# Designing a minibinder against a Chryseobacterium DUF7674 domain-containing protein

Target sequence: MEKELILNLFNRIPDFKTKFDLDDDDPLFIVFGGLGTYIEELHNSKYKIVKYNIKSATIKNDQDILNIIFNYLSEIFNNDDQEIHNLINVSVWEVIPTLKHGYVIAKDFMSDLMYSEFLKNYPYENHKNDWDNENYYSEEELRRIFEPDSADL

Starting binder: SKSELIAMQLARHYFRYERGRLSEPAPKRIADDAPEFVDAVEELAAAGVIDARTRRDLLGVVRIAIERVEASQ

This is the structural model for those sequences.
Amino acid sequence: MEKELILNLFNRIPDFKTKFDLDDDDPLFIVFGGLGTYIEELHNSKYKIVKYNIKSATIKNDQDILNIIFNYLSEIFNNDDQEIHNLINVSVWEVIPTLKHGYVIAKDFMSDLMYSEFLKNYPYENHKNDWDNENYYSEEELRRIFEPDSADL
Amino acid sequence: SKSELIAMQLARHYFRYERGRLSEPAPKRIADDAPEFVDAVEELAAAGVIDARTRRDLLGVVRIAIERVEASQ
């Protein structure tokens, strides 16, 4: 089942596999965590978000790719498998409230079933400010993660 | 790169852990994949992409995830 999920995902979104240098024998949680990161990059491309003076790369067809991702997630979510629901929760749903426009993404791209369940777990009123609060690292510290000269002297 | 992707995933869970919001399935999933998380963090540290403090914090998340799983079993 895990390899079947990964292979199906890679067939649906070939650019995802190549972009992140993923293999079909990578652990499921790491692959789906990568999907969460890709959703963040697509969100930032769509809304032209700049983090730490590092421009988000413009991703061609970002809206079409978001649609493909969330259609895939909706398809596997319909299986009513608790392990799949838990995987989606910790890899994708937990990412969404940390995005400035995450609830717009959820409303626009999730199926009605998935959106209803997402809101039960992440009610807007309880999480609407999470995007403000997820950055415990300073801009300088996060810049160190992504820049060659991040050594601390 | 794949190591940066894996480390970024771990950093998100670090933030959630620090805020008391780490969802219950995440510790087991981190613990099950601990070698991959550790390898990614160590590769980035060896390449100078992350400093010693960031390395320690990210590896700390892996250690805490393992301890939490062991305590529940």
């Amino acid at each position: 089942m895990e390899k079947e999920l990964i292979l199906n995902l890679f067939n649906r979104i070939p650019d995802f596999k190549t972009k992140f240098d993923l293999d079909d024998d990578d652990p499921l949680f790491i692959v789906f965590g990568g999907l969460g990161t890709y959703i963040e990059e697509l969100h930032n491309s769509k809304y032209k978000i700049v983090k730490y003076n590092i421009k988000s790369a413009t991703i061609k067809n970002d809206q079409d790719i978001l649609n493909i991702i969330f259609n895939y997630l909706s398809e596997i979510f319909n299986n009513d498998d608790q392990e799949i629901h838990n995987l989606i929760n910790v890899s994708v749903w937990e990412v969404i409230p940390t995005l400035k426009h995450g609830y717009v993404i959820a409303k626009d791209f999730m199926s009605d079933l998935m959106y209803s369940e997402f809101l039960k777990n992440y009610p807007y009123e309880n999480h609407k400010n999470d995007w403000d609060n997820e950055n415990y690292y300073s801009e300088e510290e996060l810049r160190r993660i992504f820049e060659p000269d991040s050594a601390d002297l | 790169s794949k190591s940066e992707l894996i480390a970024m995933q771990l950093a998100r869970h670090y933030f959630r852990y620090e805020r008391g919001r780490l969802s219950e399935p995440a510790p087991k999933r981190i613990a099950d994949d601990a070698p991959e998380f550790v390898d990614a963090v160590e590769e980035l540290a060896a390449a100078g992409v992350i400093d010693a403090r960031t390395r320690r914090d990210l590896l700390g998340v892996v250690r805490i995830a393992i301890e939490r799983v062991e305590a529940s079993q």

All structures and binding effects here are computed predictions, not experimental measurements.

## F15W, A26M and R53I

How does predicted affinity change with F15W, A26M and R53I?

Result: It falls sharply against the incumbent, the best design so far. In the binder's first helix, Phe15 rests against target Tyr136 and Tyr137, whereas the larger Trp15 finds no lasting partner. Met26, in helix 2, keeps alanine's contact with target Val90, and position 53, in helix 3, stays uninvolved. The binder repositions, and no single mutation can be blamed.

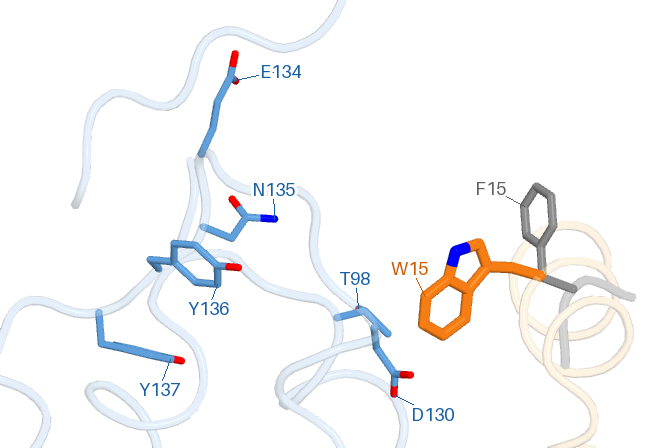
F15W near target Tyr136 and Tyr137, with the old side chain gray, the new one orange and target residues blue. These views use one predicted model apiece and draw its polar contacts as dashes; some don't hold up in repeat predictions, and the text doesn't count them.

## I6V

Is I6V likely to harm binding?

Result: Yes, the predicted harm is large. Val6, in helix 1, still touches target Ile30, but the binder moves. Its His13 leaves target Phe29, its Pro25 leaves Asn86, and its Arg29 loses a salt bridge to Glu83. The longer isoleucine may help seat the helix.

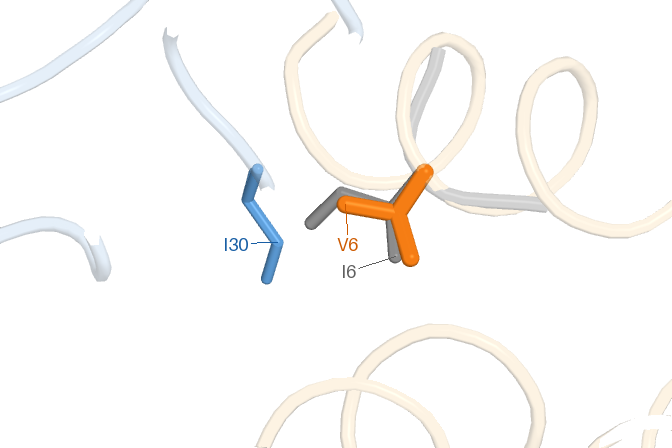
I6V beside target Ile30.

## S23N and F37I

Do S23N and F37I affect binding at all?

Result: Yes, they greatly weaken predicted binding. The binder's loop residue Ser23 hydrogen-bonds to target Glu94, while Phe37, in helix 2, covers target Phe29 and Ile30. The candidate cannot be placed reliably, so its contacts are unknown. Losing the aromatic ring is one plausible cause.

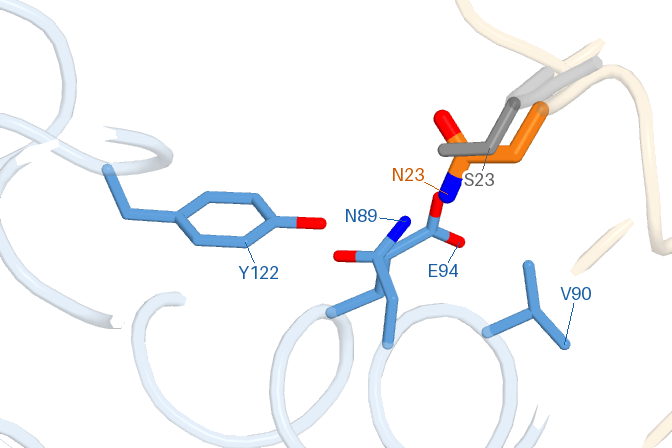
S23N overlaid on the earlier pose, near target Val90 and Glu94.

## E18M

Does the E18M candidate lose affinity?

Result: Yes, it is predicted to lose a great deal. Binder Glu18, in helix 1, has no persistent target partner, yet replacing its charge with a hydrophobic chain leaves the binding arrangement uncertain. The contacts do not explain this.

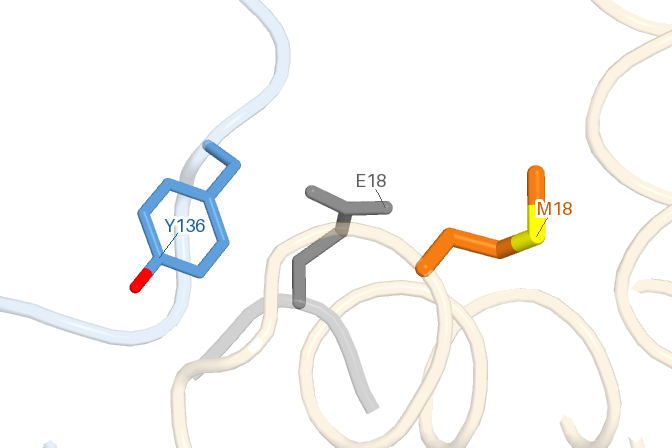
E18M overlaid on the earlier pose, near target Tyr136.

## F37S and I50F

What binding outcome is expected from F37S and I50F?

Result: Binding is likely much impaired, with no dependable placement. A small, polar serine could hardly replace binder Phe37 against target Phe29 and Ile30. However, the loop residue Ile50, which touches target Ile145, grows bulkier at the same time, so either mutation could be responsible.

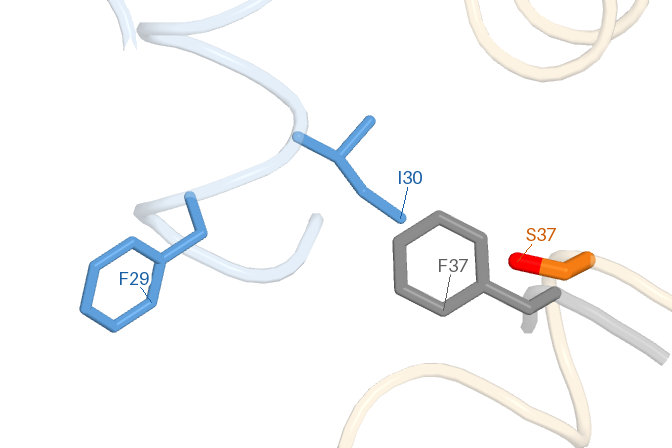
F37S beside target Phe29 and Ile30.

## Y14F

What happens to predicted affinity with Y14F?

Result: It falls. The mutation removes only a hydroxyl from helix 1, and neither ring engages the target consistently. The binder settles differently, for reasons the contacts do not reveal.

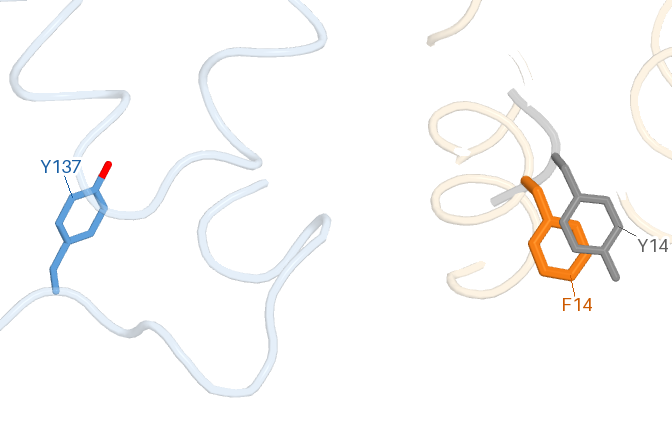
Y14F near target Tyr137.

## F15V and R53K

Are F15V and R53K likely to be harmful?

Result: Yes, likely very harmful. Valine removes the binder ring that meets target Tyr136 and Tyr137, while lysine keeps the charge at position 53, which has no regular partner. The complex is too uncertain to show which matters.

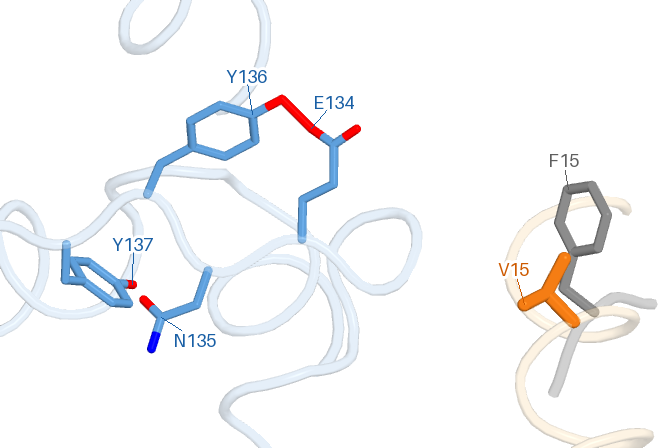
F15V near target Tyr136 and Tyr137.

## Q9T, F15Y and A26F

Do Q9T, F15Y and A26F do anything to binding?

Result: Yes, they weaken it severely in the prediction, and no trustworthy arrangement emerges. Binder Gln9, in helix 1, hydrogen-bonds to the backbone of target Phe29 and touches Gly33. Threonine shortens that reach, Tyr15 adds a hydroxyl by the target tyrosines, and Phe26 adds bulk by target Val90. Their effects cannot be separated.

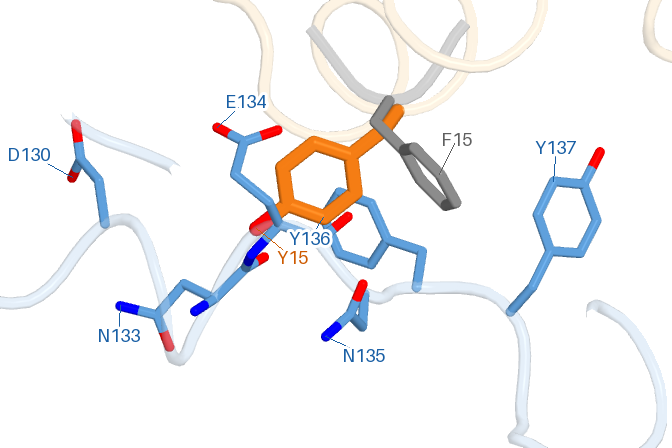
F15Y overlaid on the earlier pose, near target Tyr136 and Tyr137.

## L5Y, R29K and V49K

Is affinity lost with L5Y, R29K and V49K?

Result: Yes, the predicted loss is large, and the candidate's placement is unresolved. Binder Leu5, in helix 1, fits against target Phe20, Gly34 and Thr37, where tyrosine may be too big. Arg29, in helix 2, contacts target Phe29, Leu87 and Glu83, and the loop residue Val49 grazes target Arg144. Either new lysine could also contribute.

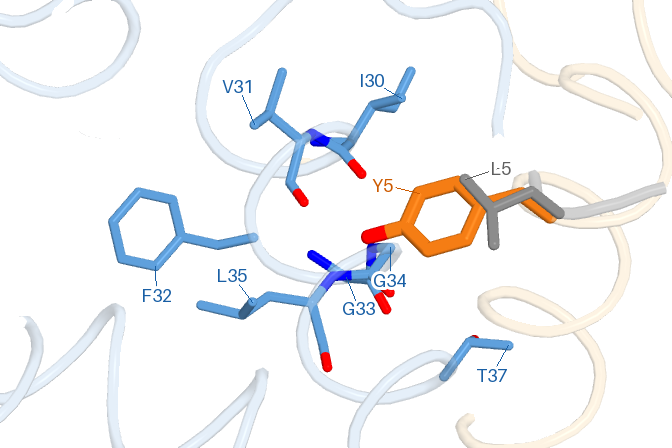
L5Y overlaid on the earlier pose, near target Gly34 and Thr37.

## R12L and V49M

How are R12L and V49M expected to compare with the incumbent?

Result: Binding is likely far poorer, and no convincing complex forms in the model. Binder Arg12, in helix 1, hydrogen-bonds to target Thr37 and lies against Val95. Leucine cannot make that bond, which may matter more than the change at peripheral Val49, though neither is tested alone.

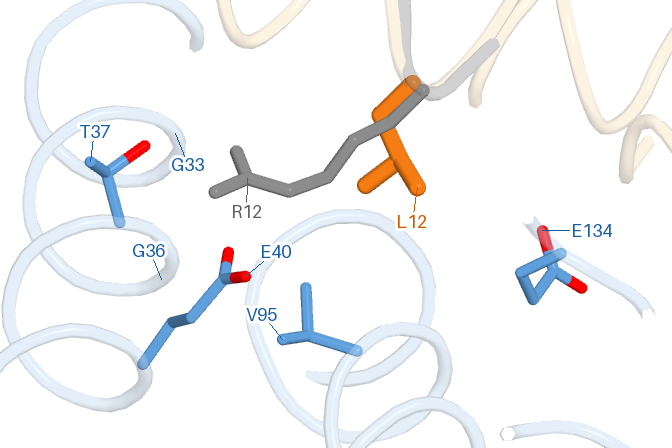
R12L overlaid on the earlier pose, near target Thr37 and Val95.

## Q9I

How does Q9I change predicted affinity?

Result: It rises, and this candidate becomes the incumbent. Binder position 9 gives up its hydrogen bond and contact with target Phe29, and instead nestles against Ile30 while keeping Gly33. Binder Lys2 also loses touch with target Leu22. Isoleucine's hydrophobic fit apparently outweighs these losses.

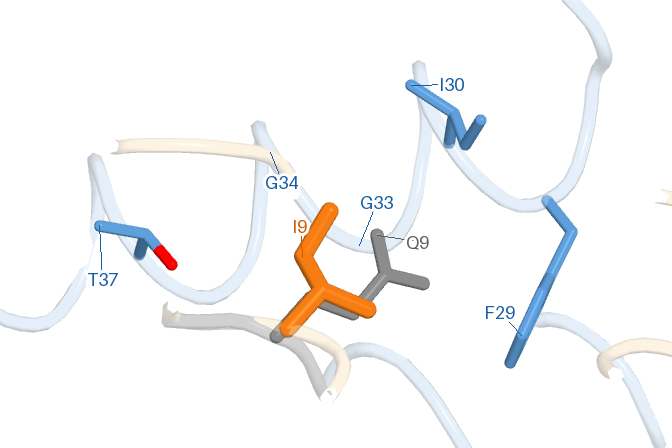
Q9I among target Phe29, Ile30 and Gly33.

## R16K and R19F

Are R16K and R19F likely to hurt binding?

Result: Yes, likely by a wide margin. In helix 1, Lys16 keeps the salt bridge to target Glu94 but loses arginine's close fit against Glu94 and Trp131. Phe19 loses Arg19's faint contact with Trp131, and binder Arg12 releases the backbone of target Gly33. Charge alone may be insufficient here.

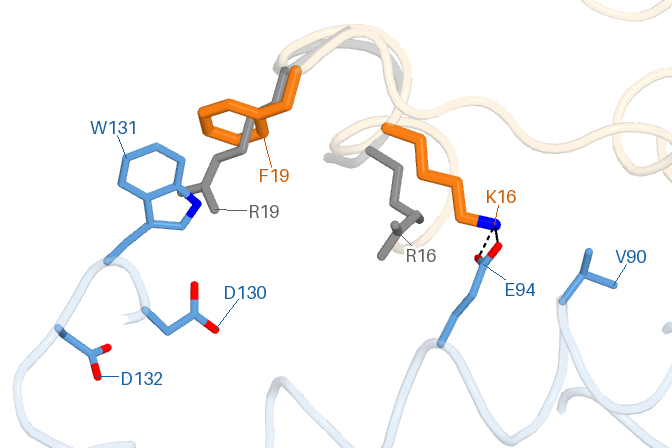
R16K and R19F near target Glu94 and Trp131.

## M8R, D32E and D33S

Do M8R, D32E and D33S make any difference?

Result: Yes, they strengthen predicted binding, and all are carried forward. In helix 1, Met8 touches target Thr37, whereas Arg8 forms salt bridges with Glu40 and Glu41 and meets Phe146. In helix 2, Ser33 keeps target Pro27 and adds Ile30, a contact binder Glu36 loses. Position 32 stays unengaged. Charge pairing is a plausible, but not isolated, cause.

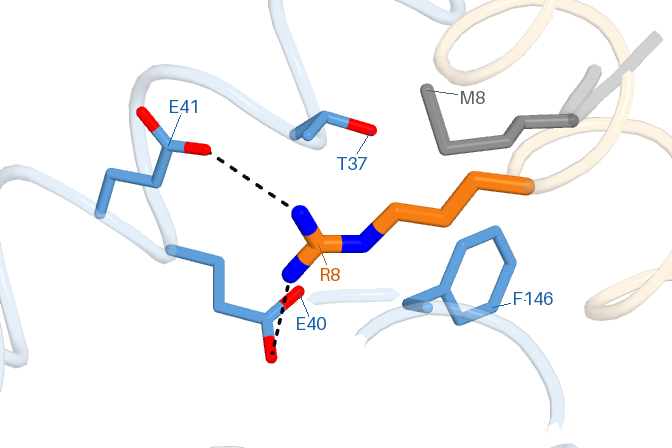
M8R near target Glu40, Glu41 and Phe146.

## H13R and A26M

Does the candidate with H13R and A26M lose affinity?

Result: Yes, predicted affinity drops steeply. In helix 1, His13 touches target Phe29, while Arg13 instead bonds to Glu94 and the backbone of Val90. Met26 reaches target Phe29 and Val90, where alanine only brushes Val90. Binder Ser23 loses its bond to Glu94. The new contacts may come at the cost of crowding.

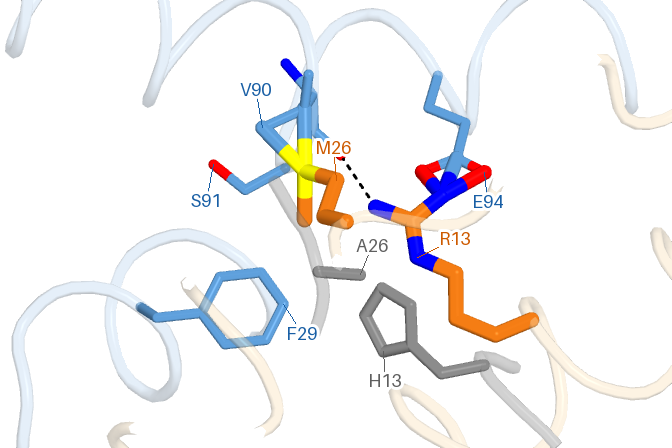
H13R and A26M near target Phe29, Val90 and Glu94.

## F15K and R29L

What outcome is expected from F15K and R29L?

Result: Binding is likely improved, making this the new incumbent. Binder Lys15 leaves the target tyrosines for Trp131. Leu29 gives up arginine's bonds to target Glu83 and contact with Leu87, but lies against Phe29 and Val90, a hydrophobic surface suited to leucine. Binder Leu5 also gains target Leu22. The credit cannot be divided, but position 15 evidently need not be aromatic.

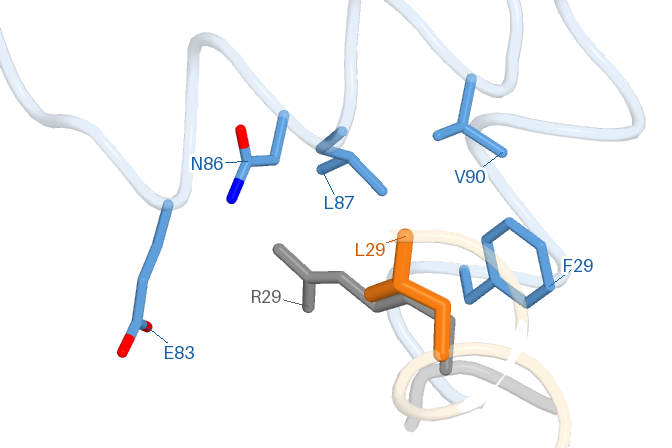
R29L among target Phe29, Glu83, Leu87 and Val90.

## L29V

What does L29V do to predicted affinity?

Result: It falls. Binder Val29 keeps target Phe29 but trades Val90 for Leu87, and binder Arg19 loses target Trp131. Valine is shorter and less comfortable in a helix, so leucine probably fits this site better.

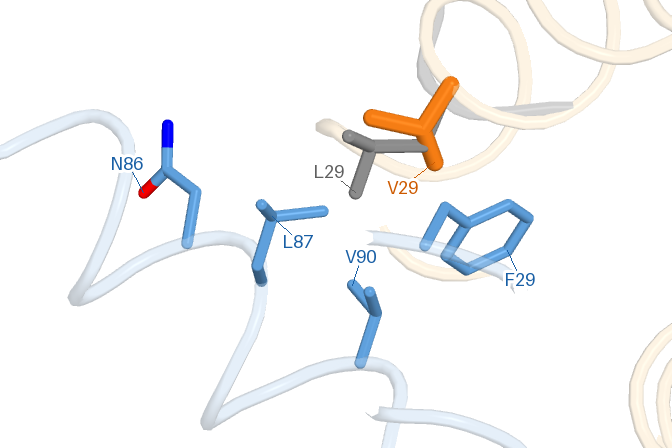
L29V among target Phe29, Leu87 and Val90.

## P25V

Is P25V likely to be harmful?

Result: No, it is likely neutral, and the incumbent keeps proline. Early in helix 2, Val25 retains target Asn86 but loses Val90. Binder Leu29 moves from target Val90 to Leu87, and Ser23 loses its bond to Glu94. These contacts appear to have some leeway.

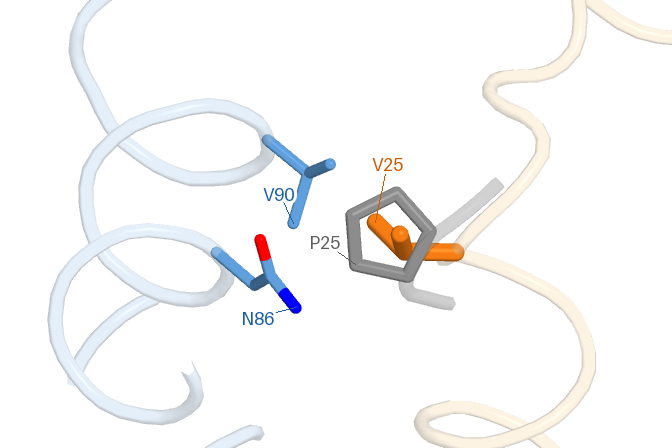
P25V beside target Asn86 and Val90.

## R8Y and S33L

Do R8Y and S33L alter binding?

Result: Yes, they weaken predicted binding. Binder Tyr8 exchanges the salt bridge with target Glu41 for contact with Leu142 and Phe146. Leu33 meets target Pro27 and Phe29 instead of Ile30. Binder Arg12, Ser23 and Leu29 also lose their links to target Gly33, Glu94 and Val90, respectively. Lost charge, added bulk or both may be responsible.

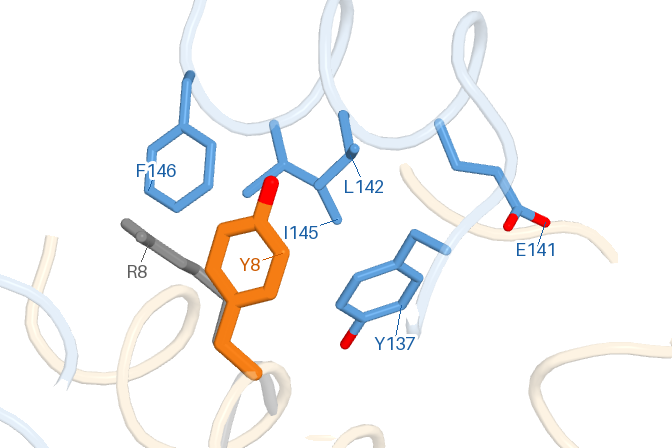
R8Y near target Leu142 and Phe146, with the old binder overlaid on the new pose.

## R16Y and F37W

Is affinity lost with R16Y and F37W?

Result: No, predicted affinity is about the same, so the incumbent stays. Binder Tyr16 replaces the salt bridge to target Glu94 with a bond to its backbone, keeps Trp131 and adds Tyr122. Trp37 still covers target Phe29 and Ile30. Binder Arg12 and His13 now engage Glu94, perhaps offsetting contacts lost by Ser23, Leu29 and Ile30.

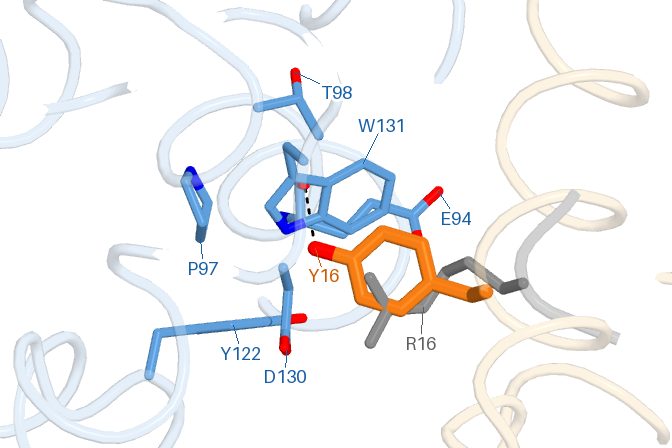
R16Y near target Glu94, Tyr122 and Trp131.

## The final design

The best design carries M8R, Q9I, F15K, R29L, D32E and D33S. Its predicted binding is far better than the starting binder's, and its interface is modelled with confidence.

Final binder: SKSELIARILARHYKRYERGRLSEPAPKLIAESAPEFVDAVEELAAAGVIDARTRRDLLGVVRIAIERVEASQ

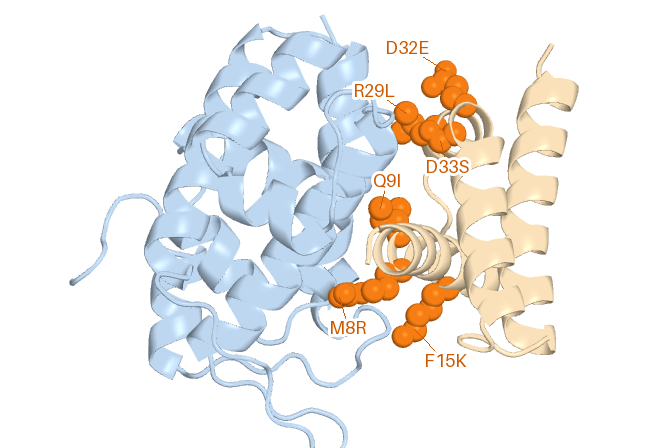
The final complex, with the target pale blue, the binder pale orange and side chains that differ from the start as orange spheres.

## What this target wants

The predictions favor close hydrophobic cover around target Phe29, Ile30, Gly33, Gly34 and Val90. Binder Leu5, Ile6, Ile9, His13, Leu29, Ile30 and Phe37 supply it. Single mutations give the firmest evidence: isoleucine beats valine at 6 and glutamine at 9, and leucine beats valine at 29. Position 37 appears to suit a large aromatic ring, while 25 accepts proline or valine.

Around this core, the favored design sets positive charges against target acids: Lys2 with Asp23 and Asp26, Arg8 with Glu41, Arg16 with Glu94 and Arg21 with Asp130. Binder Arg12 hydrogen-bonds to target Gly33 and Thr37, while Lys15, Arg16 and Arg19 lie against target Trp131. Tyrosine at 16 is tolerated, at least alongside Trp37.

The predictions discourage smaller side chains at binder positions 6 and 37, extra bulk at 5, 26 and 33, and uncharged replacements at 8 and 12, although all but I6V are tested only in combination. They also favor keeping Tyr14 and Glu18, whose replacement hurts even though neither has a lasting target contact.